# Fitting a minibinder to a helical surface of MmeI

The binder covers a surface of MmeI, a bacterial type IIL restriction-modification enzyme, formed mainly by two helical stretches and the N-terminal loop of the chain shown. Aromatic and aliphatic side chains lie there among charged ones.

Target sequence: MQKKQPQLLIDFFIEKYKEEISMILPFTSSENRDYLPVGFEKEGTIISNGLFVIYDSSIFIFGVLSSKLHNLWTKVVSGKLESRIRYSVNLVYNNFPFPNISQKQKNEITELVFGVLDEREKHSQKTLAQLYDPDKMPEGLRKAHHALDKAIEQCYRPKPFESDEERLEYLFKMYEEMVSIERKKK

Starting minibinder, 65 residues: ESIYELLDKLSFKAAIAVMHAYATVMVYGSEEEQDEFYDELEEAVEEMSEEELIEWLREVIKKYR

In silico complex, binder last:
């Protein structure tokens, strides 16, 4: 019997499903949602209006994109159409200040992402839109997202955020620092 | 048959439950618990229906919560 490292088996799972599925994001999302409903689609499927595809993503990136922090960022930096938020790769994804993480944090976040996915699969008869409707979101799924949010936020700083305004202030501070560093390299 | 080959045969729902339990045990379990889980998982995937497997895996996860 060979001892298995969690990262090795997790990498195998991701490679298996990466070849057959891709991570997808909606072009638009209701401003009332607490979380962006990040999903998976089989490779080779014709992607209809309203979806982006992300290639070469990790389970960690899936976790961050599925987090409250990323949804808040999206709501603030994106454009809107009739109370719906428009996700733009150039404005939202490419500018988002992702955290630097340890291997331990990566492993913990990976476990929590599988927790979210497991909760989704308990309700496999429902669409992602139904699961992420704030009035219909199953409690187990909401709790899994709250646990993931706590772990993601701790990658930024140890002290918990006390408000969405504080979350946004921190993200924009990181963004400004990123932009400042790029200017100095010129 | 390796666990990787067994995962290929499982539904997406069952594969997610396996990965959730495996990641949980690897993050929170002792080295002995990790080895024991791996052996139990190989046996469970061969012997249980998918419904039974998922129920067992969820009990494993509860142990660490």
């Amino acid at each position: 019997m060979q001892k298995k490292q969690p990262q090795l088996l997790i990498d195998f799972f991701i490679e298996k499903y990466k070849e057959e599925i891709s991570m997808i994001l909606p072009f638009t999302s209701s401003e009332n949602r607490d979380y962006l409903p990040v999903g998976f689609e089989k490779e080779g499927t014709i992607i209809s209006n309203g979806l982006f595809v992300i290639y070469d993503s990790s389970i960690f990136i899936f976790g961050v994109l599925s987090s409250k922090l990323h949804n808040l960022w999206t709501k603030v930096v994106s454009g809107k159409l009739e109370s719906r938020i428009r996700y733009s790769v150039n404005l939202v994804y490419n500018n988002f200040p992702f955290p630097n993480i340890s291997q331990k944090q990566k492993n913990e976040i990976t476990e929590l992402v599988f927790g979210v996915l497991d909760e989704r699969e308990k309700h496999s008869q429902k669409t992602l839109a139904q699961l992420y409707d704030p009035d219909k979101m199953p409690e187990g799924l909401r709790k899994a997202h709250h646990a993931l949010d706590k772990a993601i936020e701790q990658c930024y700083r140890p002290k918990p955020f006390e408000s969405d305004e504080e979350r946004l202030e921190y993200l924009f501070k990181m963004y400004e620092e990123m932009v400042s560093i790029e200017r100095k390299k010129k | 048959e390796s666990i990787y080959e067994l995962l290929d045969k499982l539904s997406f729902k069952a594969a997610i439950a396996v990965m959730h339990a495996y990641a949980t045990v690897m993050v929170y379990g002792s080295e002995e618990e990790q080895d024991e889980f791996y052996d139990e998982l190989e046996e469970a995937v061969e012997e249980m229906s998918e419904e039974e497997l998922i129920e067992w895996l969820r009990e494993v996860i509860k142990k660490y919560r």

All structures and binding outcomes here come from computation, not measurement. Each variant is made from the parent sequence, meaning the best design so far, and compared with it. Mutations are always in the binder.

## The charged residues and their neighbours

Problem 1. Binder D35, in helix 3, only grazes target K3. If D35E is made, does predicted binding suffer?

Solution. No, it holds steady, and the parent sequence stays. The longer glutamate keeps the charge and still hardly reaches K3.

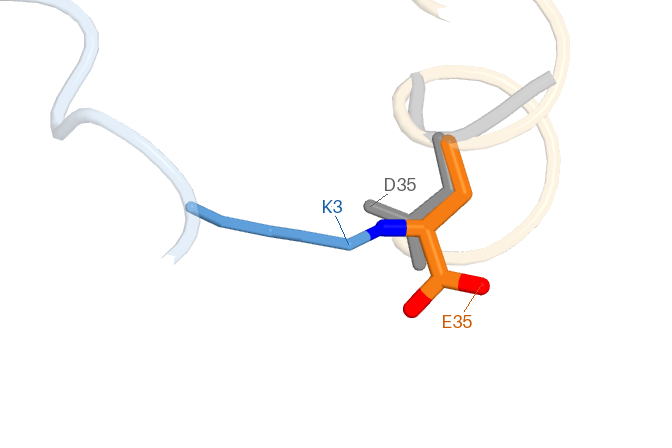
D35E near target K3, with the old side chain gray, the new one orange and target residues blue. In every panel, a dashed line is a polar contact in that particular model; the text goes by what most predictions agree on, which may be fewer bonds.

Problem 2. Binder H20, in helix 2, lies against target F114 and G115 and hydrogen-bonds to D118. Binder R58, in helix 4, salt-bridges to D118 beside target K122. Claim: H20F with R58E improves predicted binding. Agree or disagree?

Solution. Disagree; it is predicted to bind far worse, and no reliable bound arrangement emerges. Phenylalanine cannot keep the hydrogen bond and glutamate should repel D118, but their effects cannot be separated.

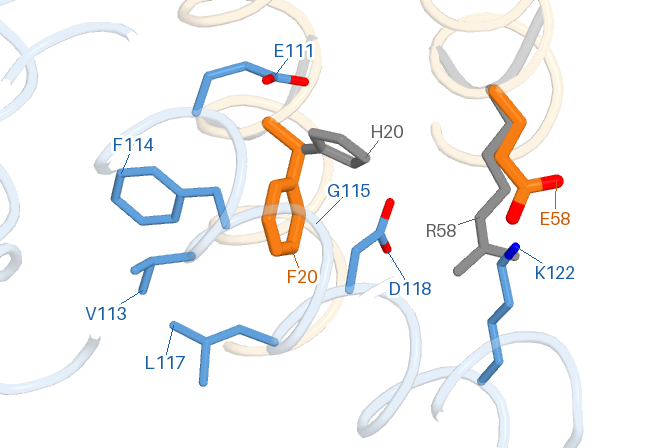
H20F and R58E overlaid on the parent pose, with target residues including F114, D118 and K122.

Problem 3. Binder D8, in helix 1, forms a salt bridge with target K16. Does D8E improve modelled binding, or is it a liability?

Solution. Neither; it is about neutral and is not kept. E8 touches K16 without the salt bridge, while binder Y22 gains a hydrogen bond to the backbone of target P6. These changes may offset each other.

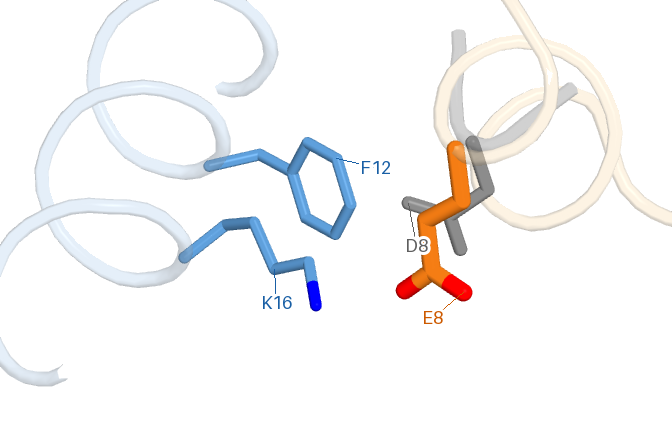
D8E with target F12 and K16.

Problem 4. Binder Y4, in helix 1, rests on target L9 and F12, while binder R58 pairs with target D118. If Y4M and R58Y are made together, does predicted binding suffer?

Solution. Yes, severely, and the binder's placement becomes uncertain. Losing both an aromatic contact and a charge pair is a plausible cause, though neither mutation can be blamed alone.

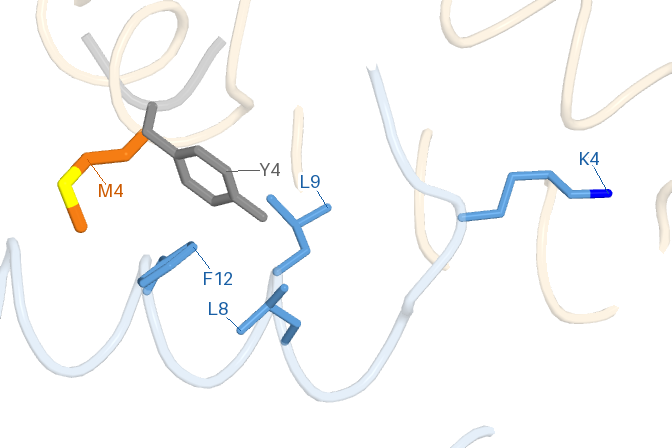
Y4M with target K4, L8, L9 and F12.

Problem 5. Binder K13, in helix 2, touches target E121. Claim: K13R is predicted to bind better than the parent sequence. Agree or disagree?

Solution. Disagree; the prediction is worse. R13 keeps the positive charge and still touches E121, so the contacts do not explain the decline.

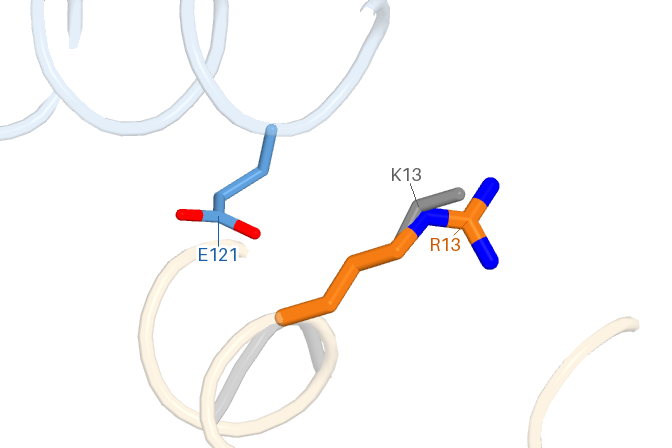
K13R with target E121.

Problem 6. Binder D8 still pairs with target K16. Does D8K help predicted binding, or is it a liability?

Solution. It is a liability in the model, leaving no dependable picture of the complex. Lysine probably repels K16. Since glutamate is tolerated here, charge seems to matter more than the exact salt bridge.

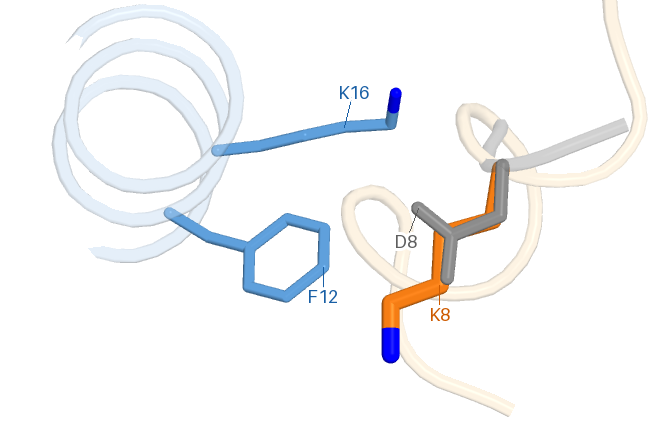
D8K overlaid on the parent pose, with target F12 and K16.

Problem 7. Binder R58 salt-bridges to target D118 but also sits against the positive target K122. If R58Q is made, does computed binding suffer?

Solution. Yes, it does. Q58 hydrogen-bonds to D118, but the salt bridge and the K122 contact are gone. These apparently outweigh any relief from separating like charges.

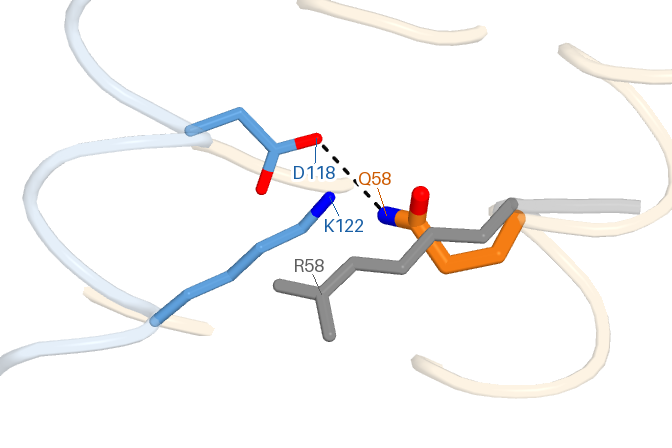
R58Q with target D118 and K122.

## The hydrophobic patch and the adjoining loop

Problem 8. Binder F12, in helix 2, contacts target Y17, I21 and E121. Claim: F12L strengthens predicted binding. Agree or disagree?

Solution. Disagree; it is predicted to bind worse. L12 retains only Y17. Nearby packing shifts too: binder L7 and V18 gain target F13, but binder I16 loses target F13 and F114, and binder M19 loses target L9. Leucine seems unable to cover the same surface as the ring.

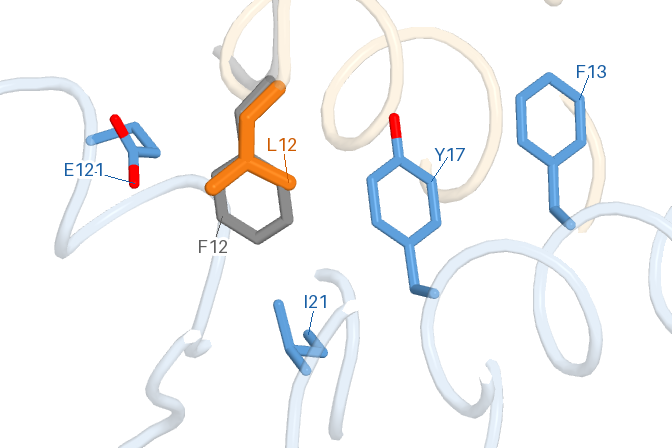
F12L with target F13, Y17, I21 and E121.

Problem 9. Binder E31, in helix 3, makes only glancing contact with target K3. Is E31D a predicted improvement or a liability?

Solution. Neither; it comes out about level, so E31 stays. D31 does form a salt bridge with K3, but a charge pair on a loop may gain little over contact with water.

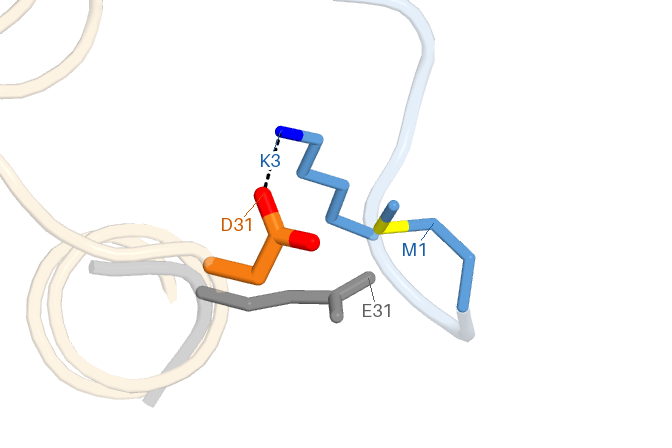
E31D with target M1 and K3.

Problem 10. Binder A23, in helix 2, touches target E111. If A23M is made, does modelled binding suffer?

Solution. No, it improves, and A23M enters the parent sequence. M23 reaches target P6 and I10 on one helical stretch and N107, T110, E111 and F114 on the other. The flexible, nonpolar side chain probably fills space that alanine leaves empty.

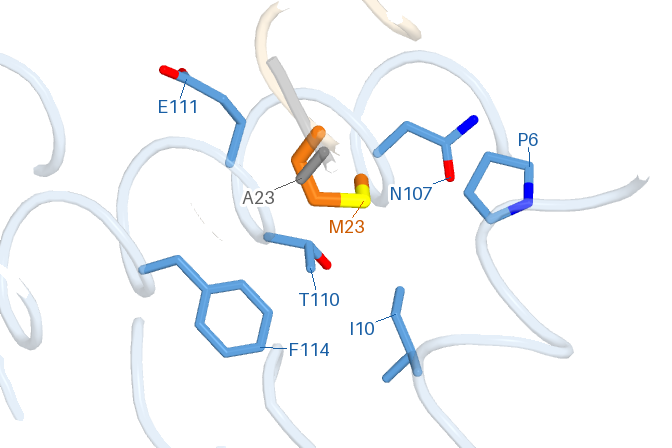
A23M with target P6, I10, N107, T110, E111 and F114.

Problem 11. Binder S11, in the loop before helix 2, brushes target Y17, and binder F12 now rests on target Y17 and I21. Claim: S11P with F12I improves predicted binding. Agree or disagree?

Solution. Disagree; the prediction is far worse, with no trustworthy placement. Proline may distort the entry to the helix, and isoleucine may replace the ring poorly. Either or both could be responsible.

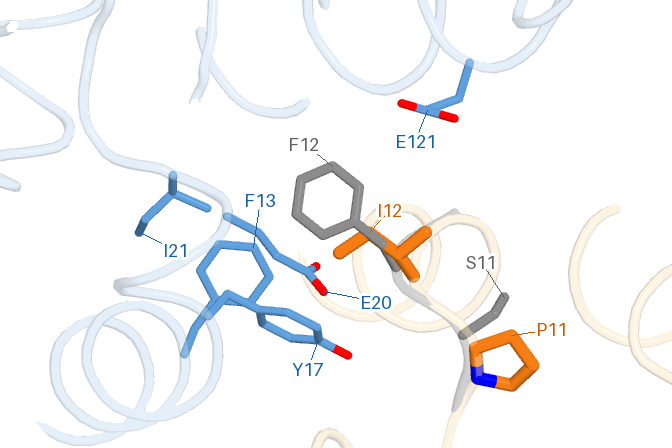
S11P and F12I overlaid on the parent pose, with target residues including Y17, I21 and E121.

Problem 12. Binder A15, in helix 2, touches target Y17, and binder D35 now salt-bridges to target K3. Does A15F with D35E improve computed binding, or is it a liability?

Solution. It improves computed binding, and both mutations join the parent sequence. F15 nestles against target F12, F13, K16 and Y17, while E35 has no stable target contact and binder F12 loses target I21. Aromatic packing is an attractive explanation, given the earlier neutral D35E, but no variant tests A15F alone.

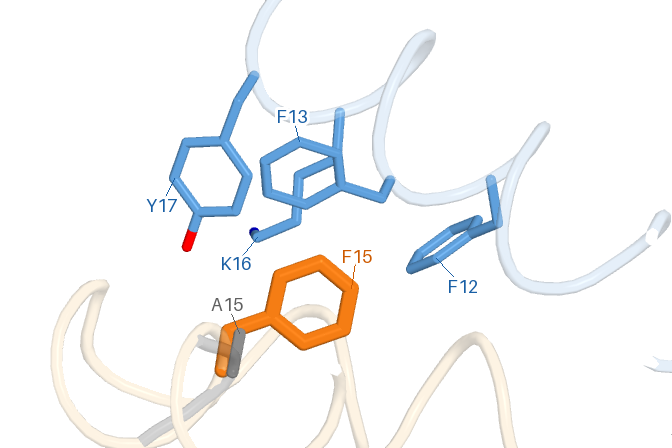
A15F with target F12, F13, K16 and Y17.

## Along helix 2 and its approach

Problem 13. Binder M26, in helix 2, now lies against target I10 and N107. If M26Y is made, does predicted binding suffer?

Solution. No, it improves, and M26Y is carried forward. Y26 contacts target K4 and P6 instead, and binder I3 and Y22 gain target M1. Binder Y22 loses its hydrogen bond to P6, and binder Y38 its contact there. Broader coverage of the target's N-terminal loop may explain the net gain.

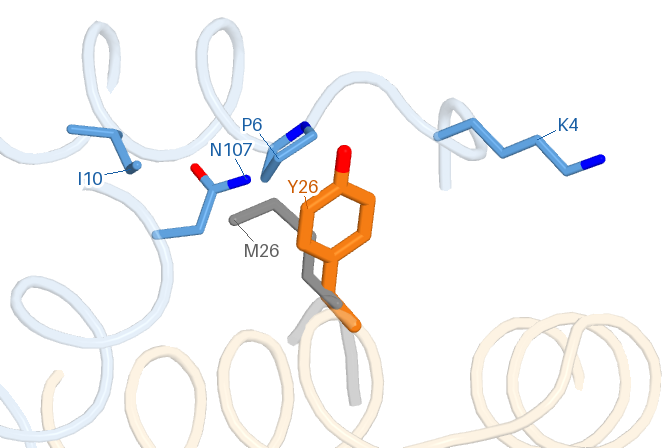
M26Y with target K4, P6, I10 and N107.

Problem 14. Binder L10, in the loop before helix 2, scarcely meets target Y17. Claim: L10F is expected to bind better than the parent sequence. Agree or disagree?

Solution. Disagree; predicted binding is far worse, and the complex cannot be modelled with confidence. So faint a contact does not explain this, though the ring might disturb the binder's own fold.

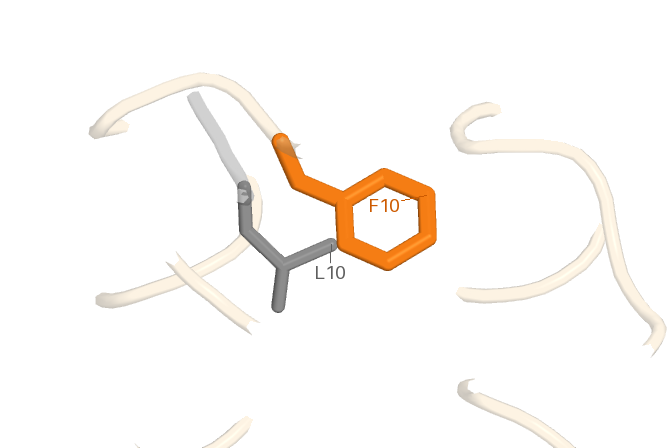
L10F overlaid on the parent pose, with no target residue near enough to draw.

Problem 15. In helix 2, binder Y22 contacts target M1, P6 and L9 and hydrogen-bonds to the backbone of target Q2. Binder M23 spans both helical stretches of the target. Does Y22R with M23I improve predicted binding, or is it a liability?

Solution. It is a large predicted liability, and no convincing complex results. Arginine puts charge on a mostly nonpolar patch, and branched isoleucine lacks methionine's reach. Each may contribute.

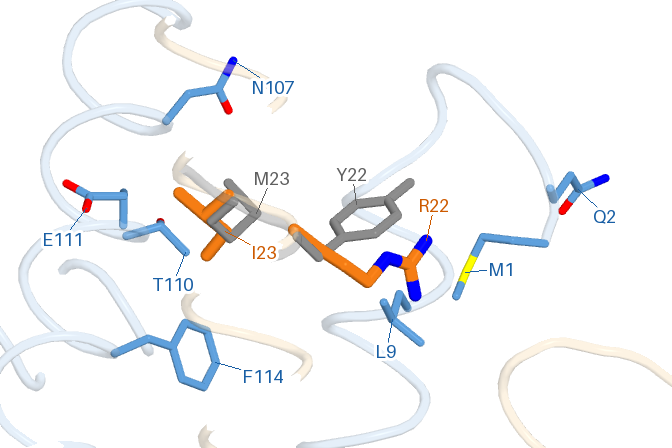
Y22R and M23I overlaid on the parent pose, with target residues including M1, Q2, L9 and F114.

Problem 16. Binder A17, in helix 2, is only just in contact with target D118. If A17Y is made, does modelled binding suffer?

Solution. Yes, greatly. The new tyrosine presses against D118, but binder Y22 loses its hydrogen bond to target Q2, and binder Y26 and E31 lose their packing against target K4. The added bulk may tilt the binder away from that loop.

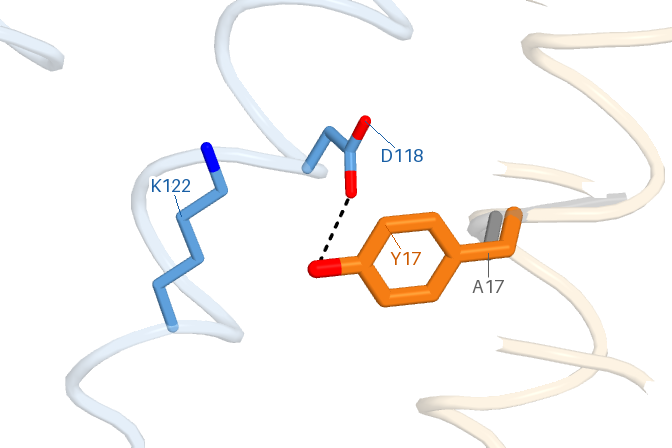
A17Y with target D118 and K122.

## The whole interface

The best design carries A15F, A23M, M26Y and D35E. It is predicted to bind far better than the start, with a confidently modelled interface.

Final sequence: ESIYELLDKLSFKAFIAVMHAYMTVYVYGSEEEQEEFYDELEEAVEEMSEEELIEWLREVIKKYR

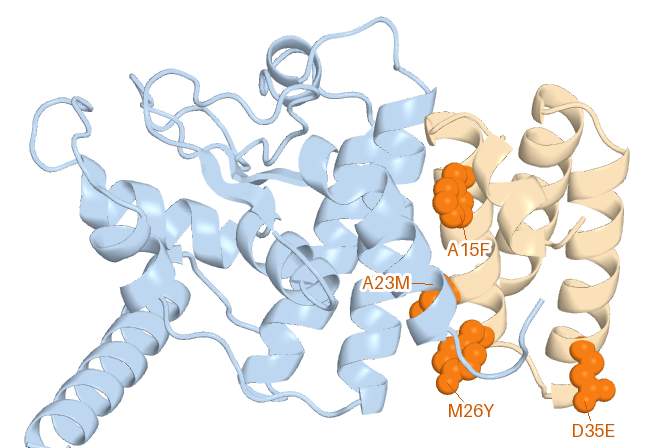
The final complex, with the target pale blue, the binder pale orange and side chains that differ from the start as orange spheres.

The predictions favor a binder whose helix 2 carries the interface with large nonpolar side chains: phenylalanines at 12 and 15 around target F13 and Y17, methionine at 23 between the helical stretches, and tyrosines at 22 and 26 by the N-terminal loop. Binder I16 and M19 complete this face, though neither is varied.

Around that core, they favor an acidic residue at binder position 8 facing target K16, lysine at 13, and arginine at 58 facing target D118, which also hydrogen-bonds to binder H20. Aspartate and glutamate do about equally well at binder positions 31 and 35.

They disfavor aromatic bulk at binder positions 10 and 17, a smaller aliphatic residue at 12, positive charge at 8, and loss of positive charge at 58. The case for keeping binder Y4, S11, H20 and Y22 is less certain, because each is changed only alongside another mutation.